Biochemist: The target is a dUTP diphosphatase from unclassified Caudoviricetes, possibly just one domain of it.

Target sequence: MSNELEVKIKYFDKDVNGDPCYPLKKLSKGDWIDLHVVSAAVYRNGNEVNSASLEWCEGGVLDTLEYRFGELIVVKLGVAMKLPDGYEAHIAPRSSTFEKYGLLLTNSMGIIDNSYSGDDDEWLGKFYATRDGKITIGDRLLQFRLQKKMLNVTFTEVNKLEGPNRGGFGSTGR

Starting binder: MKEQIKELKKLLQEIDELKIEINELPGNNDQLRIQVNKTVKELKKEVKEAKSPEELEEIRKELLEVIEEFRELIKELKQ

The two are predicted to dock like this:
Amino acid sequence: MSNELEVKIKYFDKDVNGDPCYPLKKLSKGDWIDLHVVSAAVYRNGNEVNSASLEWCEGGVLDTLEYRFGELIVVKLGVAMKLPDGYEAHIAPRSSTFEKYGLLLTNSMGIIDNSYSGDDDEWLGKFYATRDGKITIGDRLLQFRLQKKMLNVTFTEVNKLEGPNRGGFGSTGR
Amino acid sequence: MKEQIKELKKLLQEIDELKIEINELPGNNDQLRIQVNKTVKELKKEVKEAKSPEELEEIRKELLEVIEEFRELIKELKQ
């Protein structure tokens, strides 16, 4: 018997044979799976100033998207998923994303709950550009993992917690 | 058609490189940037959607014209 978690996935980008351009695979070594940019648009003052998309599955065909400091970059990640009950997905930048691209993920971490499961609920990322730069369609800017959802929680109000204070910012050093 | 498409992809690569150079030059305003980017996007779509050798030949001529226009624009922006 397999103890693997089944995740239903839809790919938006397929080759001439109907195969996904960037199929996902969980490697045994890590908990995070890289995601490829399959299309992107750049905005300045709410207006689209640039866009690019995956035209051919060969990837790396020079479909390059330049951006400038202060612009917003919205990327599509080419997948939609029906996550199993009790799970959500967390999307984060790869460790190299800021150094290589100067891009900050605007919400720090994407959260995909299992209600985001429609045929057209493609996964997105939104970045702020801290300097001029460029991305190539097919680049891996983001990664994700599945996460078990929080247990049901009840908050019981009290006037005192009755434990010793730990202290806040700087209380344990610096 | 496969050989024609391969040639057109090489021309599109050159156009993309010229686009990047134009967009990195300091004289490029937002209106010009939008126009250049839309032109390249539309050319890539035309190559992908072409259905005949005759359409591919007309697109080839268009790509060569755009290459010339972008090279002239780069010269103008560098002045």
């Amino acid at each position: 018997m397999s103890n693997e978690l089944e995740v239903k996935i839809k790919y938006f980008d397929k080759d001439v044979n109907g195969d996904p351009c960037y199929p996902l695979k969980k490697l045994s070594k890590g908990d995070w799976i890289d995601l490829h940019v399959v299309s992107a648009a750049v905005y300045r003052n709410g207006n689209e100033v640039n866009s690019a998309s995956l035209e051919w599955c060969e990837g790396g065909v020079l479909d390059t998207l330049e951006y400038r400091f202060g612009e917003l970059i919205v990327v599509k990640l080419g997948v939609a998923m029906k996550l199993p009950d009790g799970y959500e997905a967390h999307i984060a930048p790869r460790s190299s994303t800021f150094e290589k691209y100067g891009l900050l993920l605007t919400n720090s971490m994407g959260i995909i709950d299992n209600s985001y499961s429609g045929d057209d609920d493609e996964w997105l990322g939104k970045f702020y550009a801290t300097r001029d730069g460029k991305i190539t369609i097919g680049d891996r800017l983001l990664q994700f993992r599945l996460q078990k959802k929080m247990l049901n929680v009840t908050f019981t109000e009290v006037n005192k917690l009755e434990g010793p204070n730990r202290g806040g910012f700087g209380s344990t050093g610096r | 058609m496969k050989e024609q498409i391969k040639e057109l992809k090489k021309l599109l690569q050159e156009i993309d490189e010229l686009k990047i150079e134009i967009n990195e030059l300091p004289g490029n305003n937002d209106q010009l940037r939008i126009q250049v980017n839309k032109t390249v996007k539309e050319l890539k779509k035309e190559v992908k959607e072409a259905k005949s050798p005759e359409e591919l030949e007309e697109i080839r001529k268009e790509l060569l014209e755009v290459i010339e226009e972008f090279r002239e624009l780069i010269k103008e922006l560098k002045q």

Structural biologist: All structures and binding outcomes here are computed predictions, not laboratory measurements.

Biochemist: The first step is D to E at position 30, in the binder's second helix, where D30 forms a salt bridge with target R68. What would happen to binding?

Structural biologist: Probably little change. E30 rests against target V49 instead, and binder R33 loses its hydrogen bond to the target's E66 backbone. That salt bridge seems dispensable, and the starting design remains the current lead.

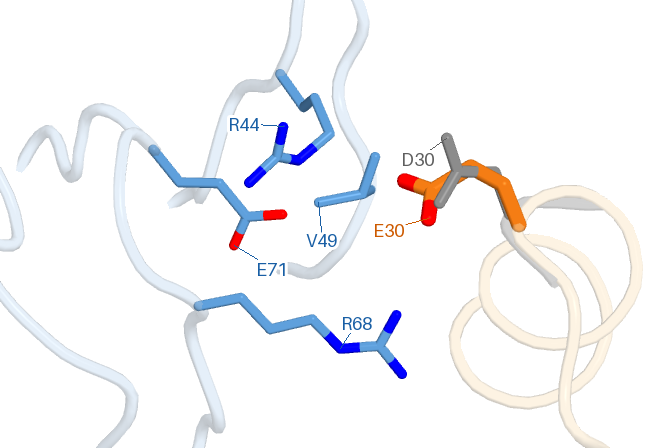
D to E at position 30 near target R44, V49, R68 and E71, with the old side chain gray, the new one orange and target residues blue. In every panel, a dashed line is a polar contact in that particular model; some don't hold up in repeat predictions, and the text doesn't count them.

Biochemist: Next come N to D at position 23, in the first helix, and R to L at position 33, in the second. N23 hydrogen-bonds to target E66 and R68. R33 touches target V49, bonds to E71 and the E66 backbone, and sits near the positive R44 and R68. Does the pair make a better binder?

Structural biologist: No, it's predicted to be no different. The binder shifts, D23 pairs with target R44 and R68, and L33 keeps only V49. Gains and losses may cancel, and neither change is kept.

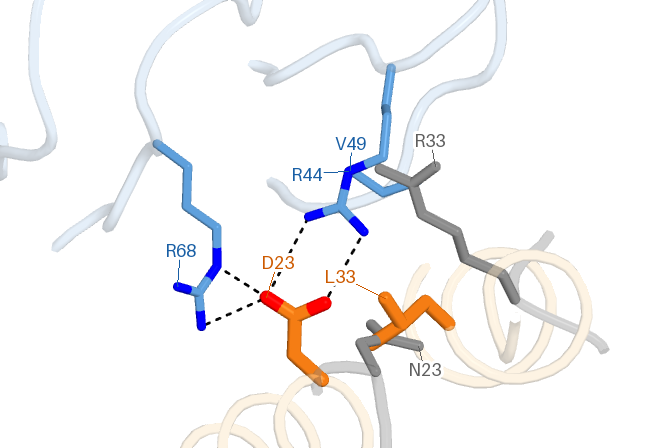
N to D at position 23 and R to L at position 33 near target R44, V49 and R68, with the old binder laid onto the new pose.

Biochemist: K19, in the first helix, hydrogen-bonds to the backbone of target T64. Would binding be better or worse after K to S at position 19?

Structural biologist: Worse, the model suggests. S19 has no stable contact, and the bond from binder N37 to target N50 also goes. Serine is probably too short to reach across.

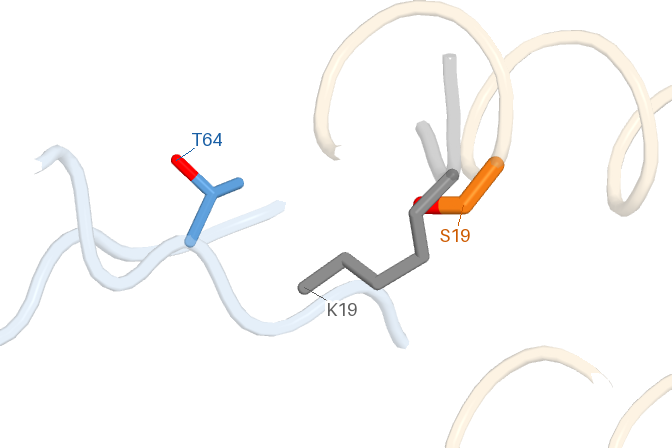
K to S at position 19, with target T64.

Biochemist: I34, in the second helix, lies against target V49. Where does I to F at position 34 land relative to the current lead?

Structural biologist: Below it, in the predictions. F34 keeps V49 and adds target E48. A bulky ring may suit that acidic neighbor poorly, though the contacts don't settle it.

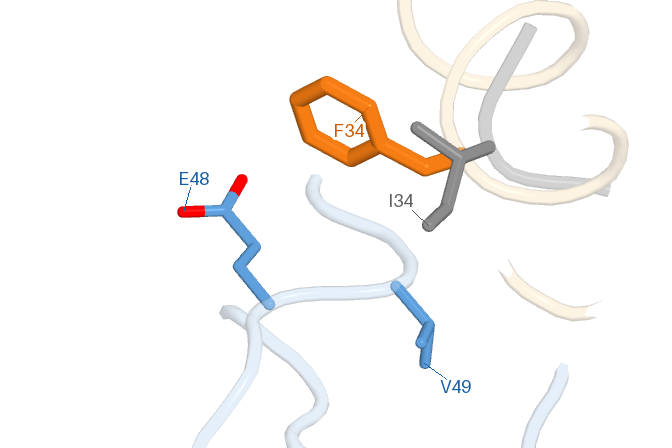
I to F at position 34, with target E48 and V49.

Biochemist: One turn along, N37 hydrogen-bonds to target N50 and the V49 backbone. If N to Y at position 37 were built, would it beat the current lead?

Structural biologist: Probably not; it would fall short. Y37 spreads across target E48 to S51 and bonds to E48, but the original hydrogen bonds vanish, as do those from binder K41 to target S51 and binder K48 to target E55. The ring may crowd a spot suited to a small amide.

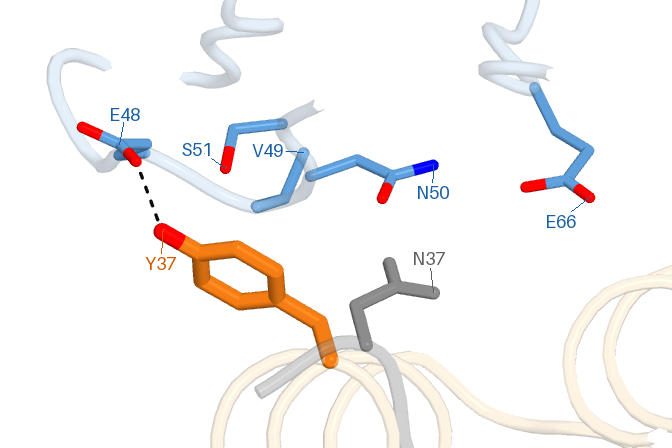
N to Y at position 37, with target E48, V49, N50 and S51.

Biochemist: Suppose we introduce R to V at position 33 alone, replacing the arginine that meets target V49, E66, R68 and E71. What happens to binding?

Structural biologist: Likely very little. The binder repositions, and V33 touches only V49, as leucine did. Perhaps arginine's attraction to E71 is offset by repulsion from target R44 and R68. R33 stays.

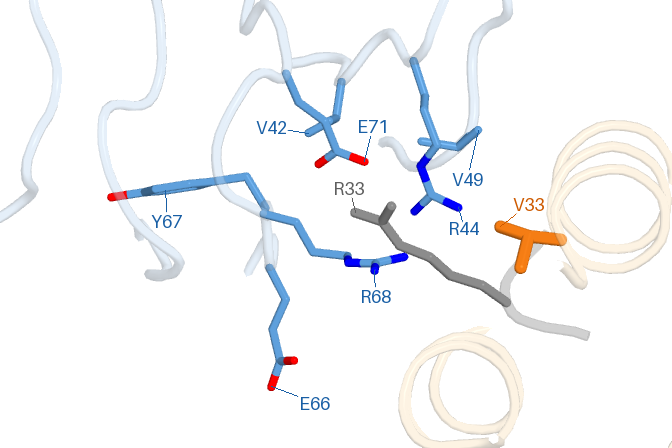
R to V at position 33, with target R44, V49, E66, R68 and E71.

Biochemist: In the first helix, take E to D at position 17 with I to V at position 20. E17 has no lasting target contact, while I20 touches target T64. Do these improve the binder?

Structural biologist: Yes, they're predicted to, and this becomes the current lead. D17 still makes no contact, while V20 meets target T64 and E66. Binder D16 gains a hydrogen bond to T64, and binder K9 a salt bridge with target E58. The smaller valine may let the helix settle, but neither change can be credited separately.

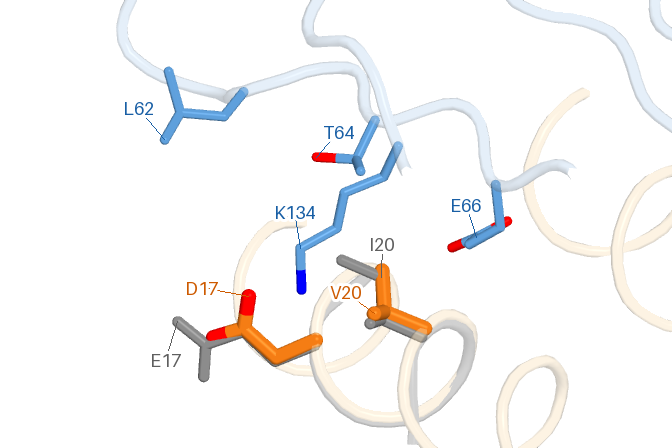
E to D at position 17 and I to V at position 20, with target L62, T64, E66 and K134.

Biochemist: V47, late in the second helix, leans on W56 in a target loop. Better or worse after V to I at position 47?

Structural biologist: Better, by prediction, so I47 joins the current lead. It still touches W56, and its extra carbon plausibly covers the ring more fully. The binder also shifts, with its K9 leaving target G59 and V61 for the E55 backbone.

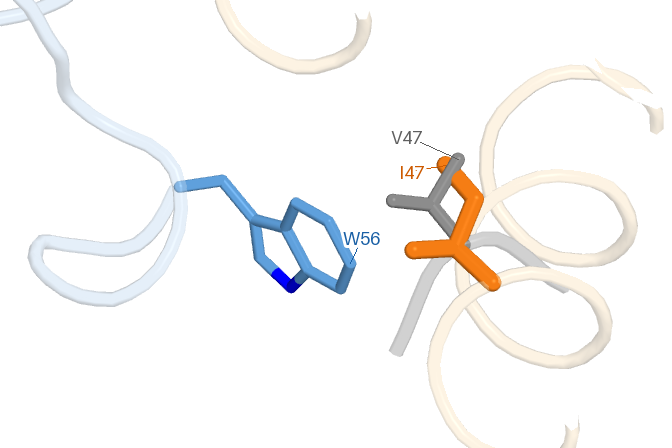
V to I at position 47 beside target W56, with the old binder laid onto the new pose.

Biochemist: Binder K44, a turn earlier, now lies against target W56 too. Where does K to R at position 44 land?

Structural biologist: It's predicted to land below the current lead. R44 of the binder bonds to target S51, touches A52 and pairs with E55, but it leaves W56 and the binder moves. The new polar contacts apparently don't repay that rearrangement.

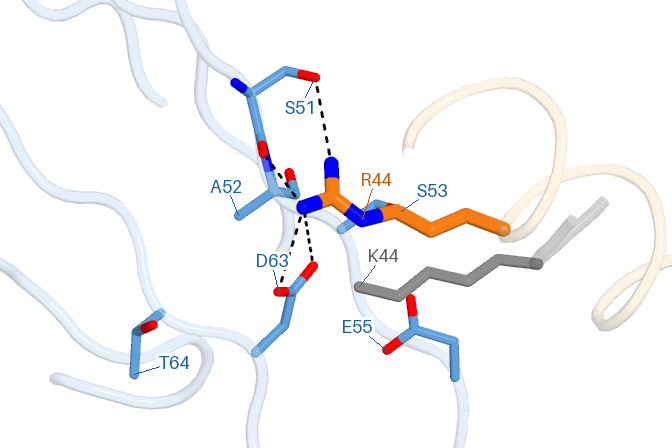
K to R at position 44 near target S51, A52 and E55, with the old binder laid onto the new pose.

Biochemist: Would K to L at position 44, replacing that same lysine on target W56, beat the current lead?

Structural biologist: Probably not; the model puts it behind. L44 touches target E55 and L62 and also abandons W56. Lysine may fit because it combines a slender, flexible hydrocarbon stem with a positive tip in an acidic neighborhood. K44 stays.

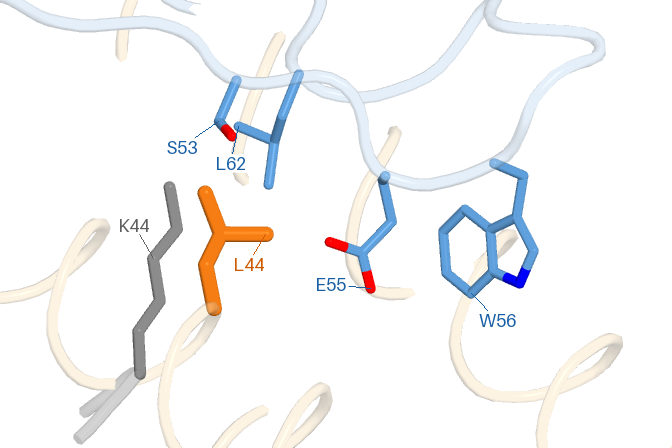
K to L at position 44, with target E55, W56 and L62.

Biochemist: In the current lead, D16 on the first helix sits close to target D63, another negative charge. Suppose we make D to L at position 16. What happens?

Structural biologist: Binding would likely improve, and this is the new current lead. L16 nestles against D63, while binder K9 settles onto target G59, G60 and V61. Removing the repulsion and adding nonpolar contact probably both help.

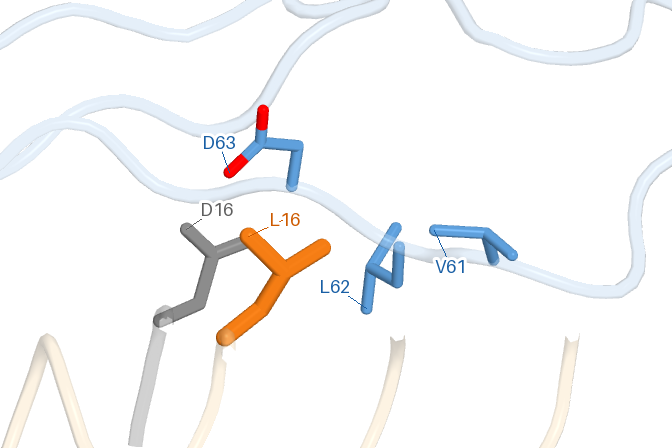
D to L at position 16, with target V61, L62 and D63.

Biochemist: With L16 resting on target D63, does L to K at position 16 make a better binder?

Structural biologist: No, a worse one is predicted. K16 bonds to target T64 without forming a salt bridge to D63, and binder K9 loses its hold on G59 through V61. Since leucine beats either charge, the site seems to favor nonpolar contact.

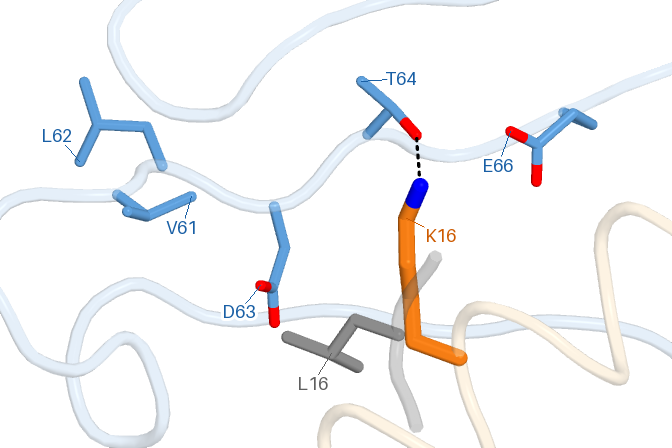
L to K at position 16, with target D63 and T64.

Biochemist: Now N to L at position 37 with K to S at position 44. In the current lead, N37 hydrogen-bonds to target E48 and S51 and touches V49 and N50. K44 bonds to target S53 and pairs with E55 and D63. Better or worse?

Structural biologist: Far worse, according to the model. L37 touches target S51 and A52, and S44 bonds to W56. The binder shifts, breaking its links from K19, N23 and E24 to target N50, R68 and K134, respectively. Losing polar anchors is the likely cause, though the blame can't be divided between the changes.

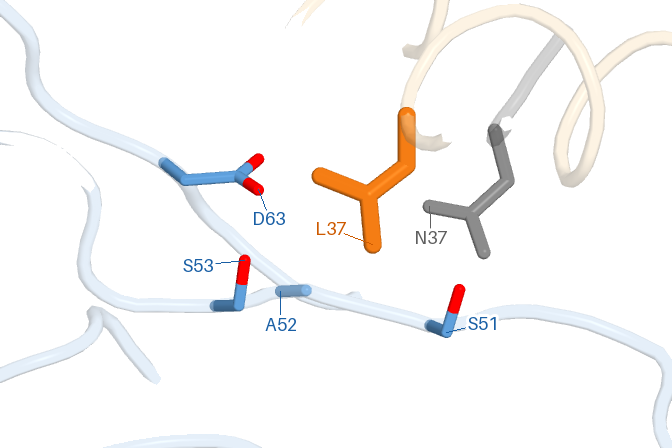
N to L at position 37 near target S51 and A52, with the old binder laid onto the new pose.

Biochemist: Binder K41, in the second helix, forms a salt bridge with target E48. Where does K to R at position 41 land?

Structural biologist: On par with the current lead, as computed. R41 keeps the bridge and adds a hydrogen bond to target S51. Either positive side chain seems adequate, and K41 stays.

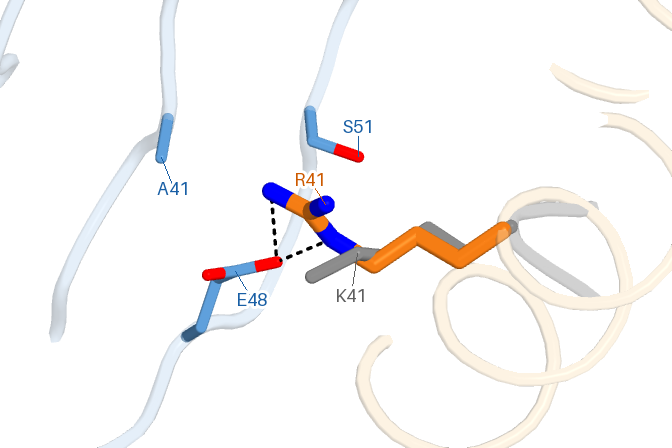
K to R at position 41, with target E48 and S51.

Biochemist: R33 touches target V49 and the like-charged R68, and pairs with E71. If R to D at position 33 were built, would it beat the current lead?

Structural biologist: Probably not; it's predicted to fall far short. D33 keeps V49 and pairs with target R44 and R68, yet binder K9, L12 and Q13 lose contacts along target G60 to L62. Since uncharged replacements were tolerated earlier, an acid near target E66 and E71 may be the trouble, but the local contacts don't explain so large a drop.

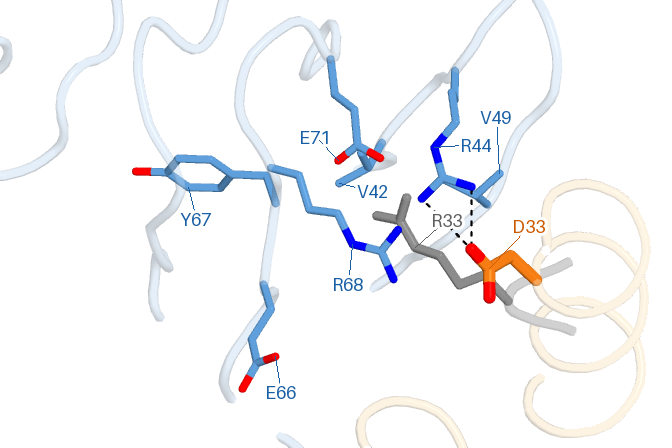
R to D at position 33, with target R44, V49, E66, R68 and E71.

Biochemist: Which design is best overall?

Structural biologist: The one carrying L16, D17, V20 and I47. It is predicted to bind far better than the start, with a confidently modelled interface.

Final binder: MKEQIKELKKLLQEILDLKVEINELPGNNDQLRIQVNKTVKELKKEIKEAKSPEELEEIRKELLEVIEEFRELIKELKQ

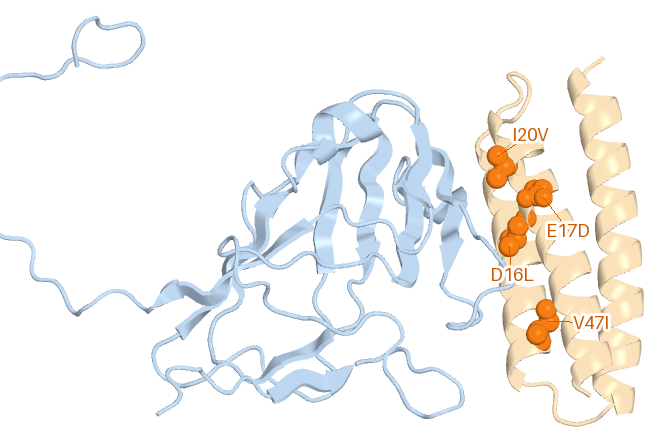
The whole final complex, with the target pale blue, the binder pale orange and side chains that differ from the start as orange spheres.

Biochemist: So what does this target want from a binder?

Structural biologist: The predictions favor nonpolar contact along the target's loop: binder I47, L12 and the stem of K9 around W56, and L16 against D63. Binder V20, introduced alongside D17, lies on target T64 and E66, and I34 covers target V49.

They also favor polar side chains with the right reach: a long lysine at binder position 19 for target N50, D63 and T64, a small amide at 37 for E48 and S51, and lysine at 44 for E55 and D63. Binder position 41 accepts either lysine or arginine opposite target E48, position 30 either acid, and position 33 arginine or an aliphatic residue.

They argue against rings at binder positions 34 and 37, a charge at 16, a short side chain at 19, arginine or leucine at 44, and aspartate at 33. A new salt bridge doesn't ensure better predicted binding, especially when contacts elsewhere give way.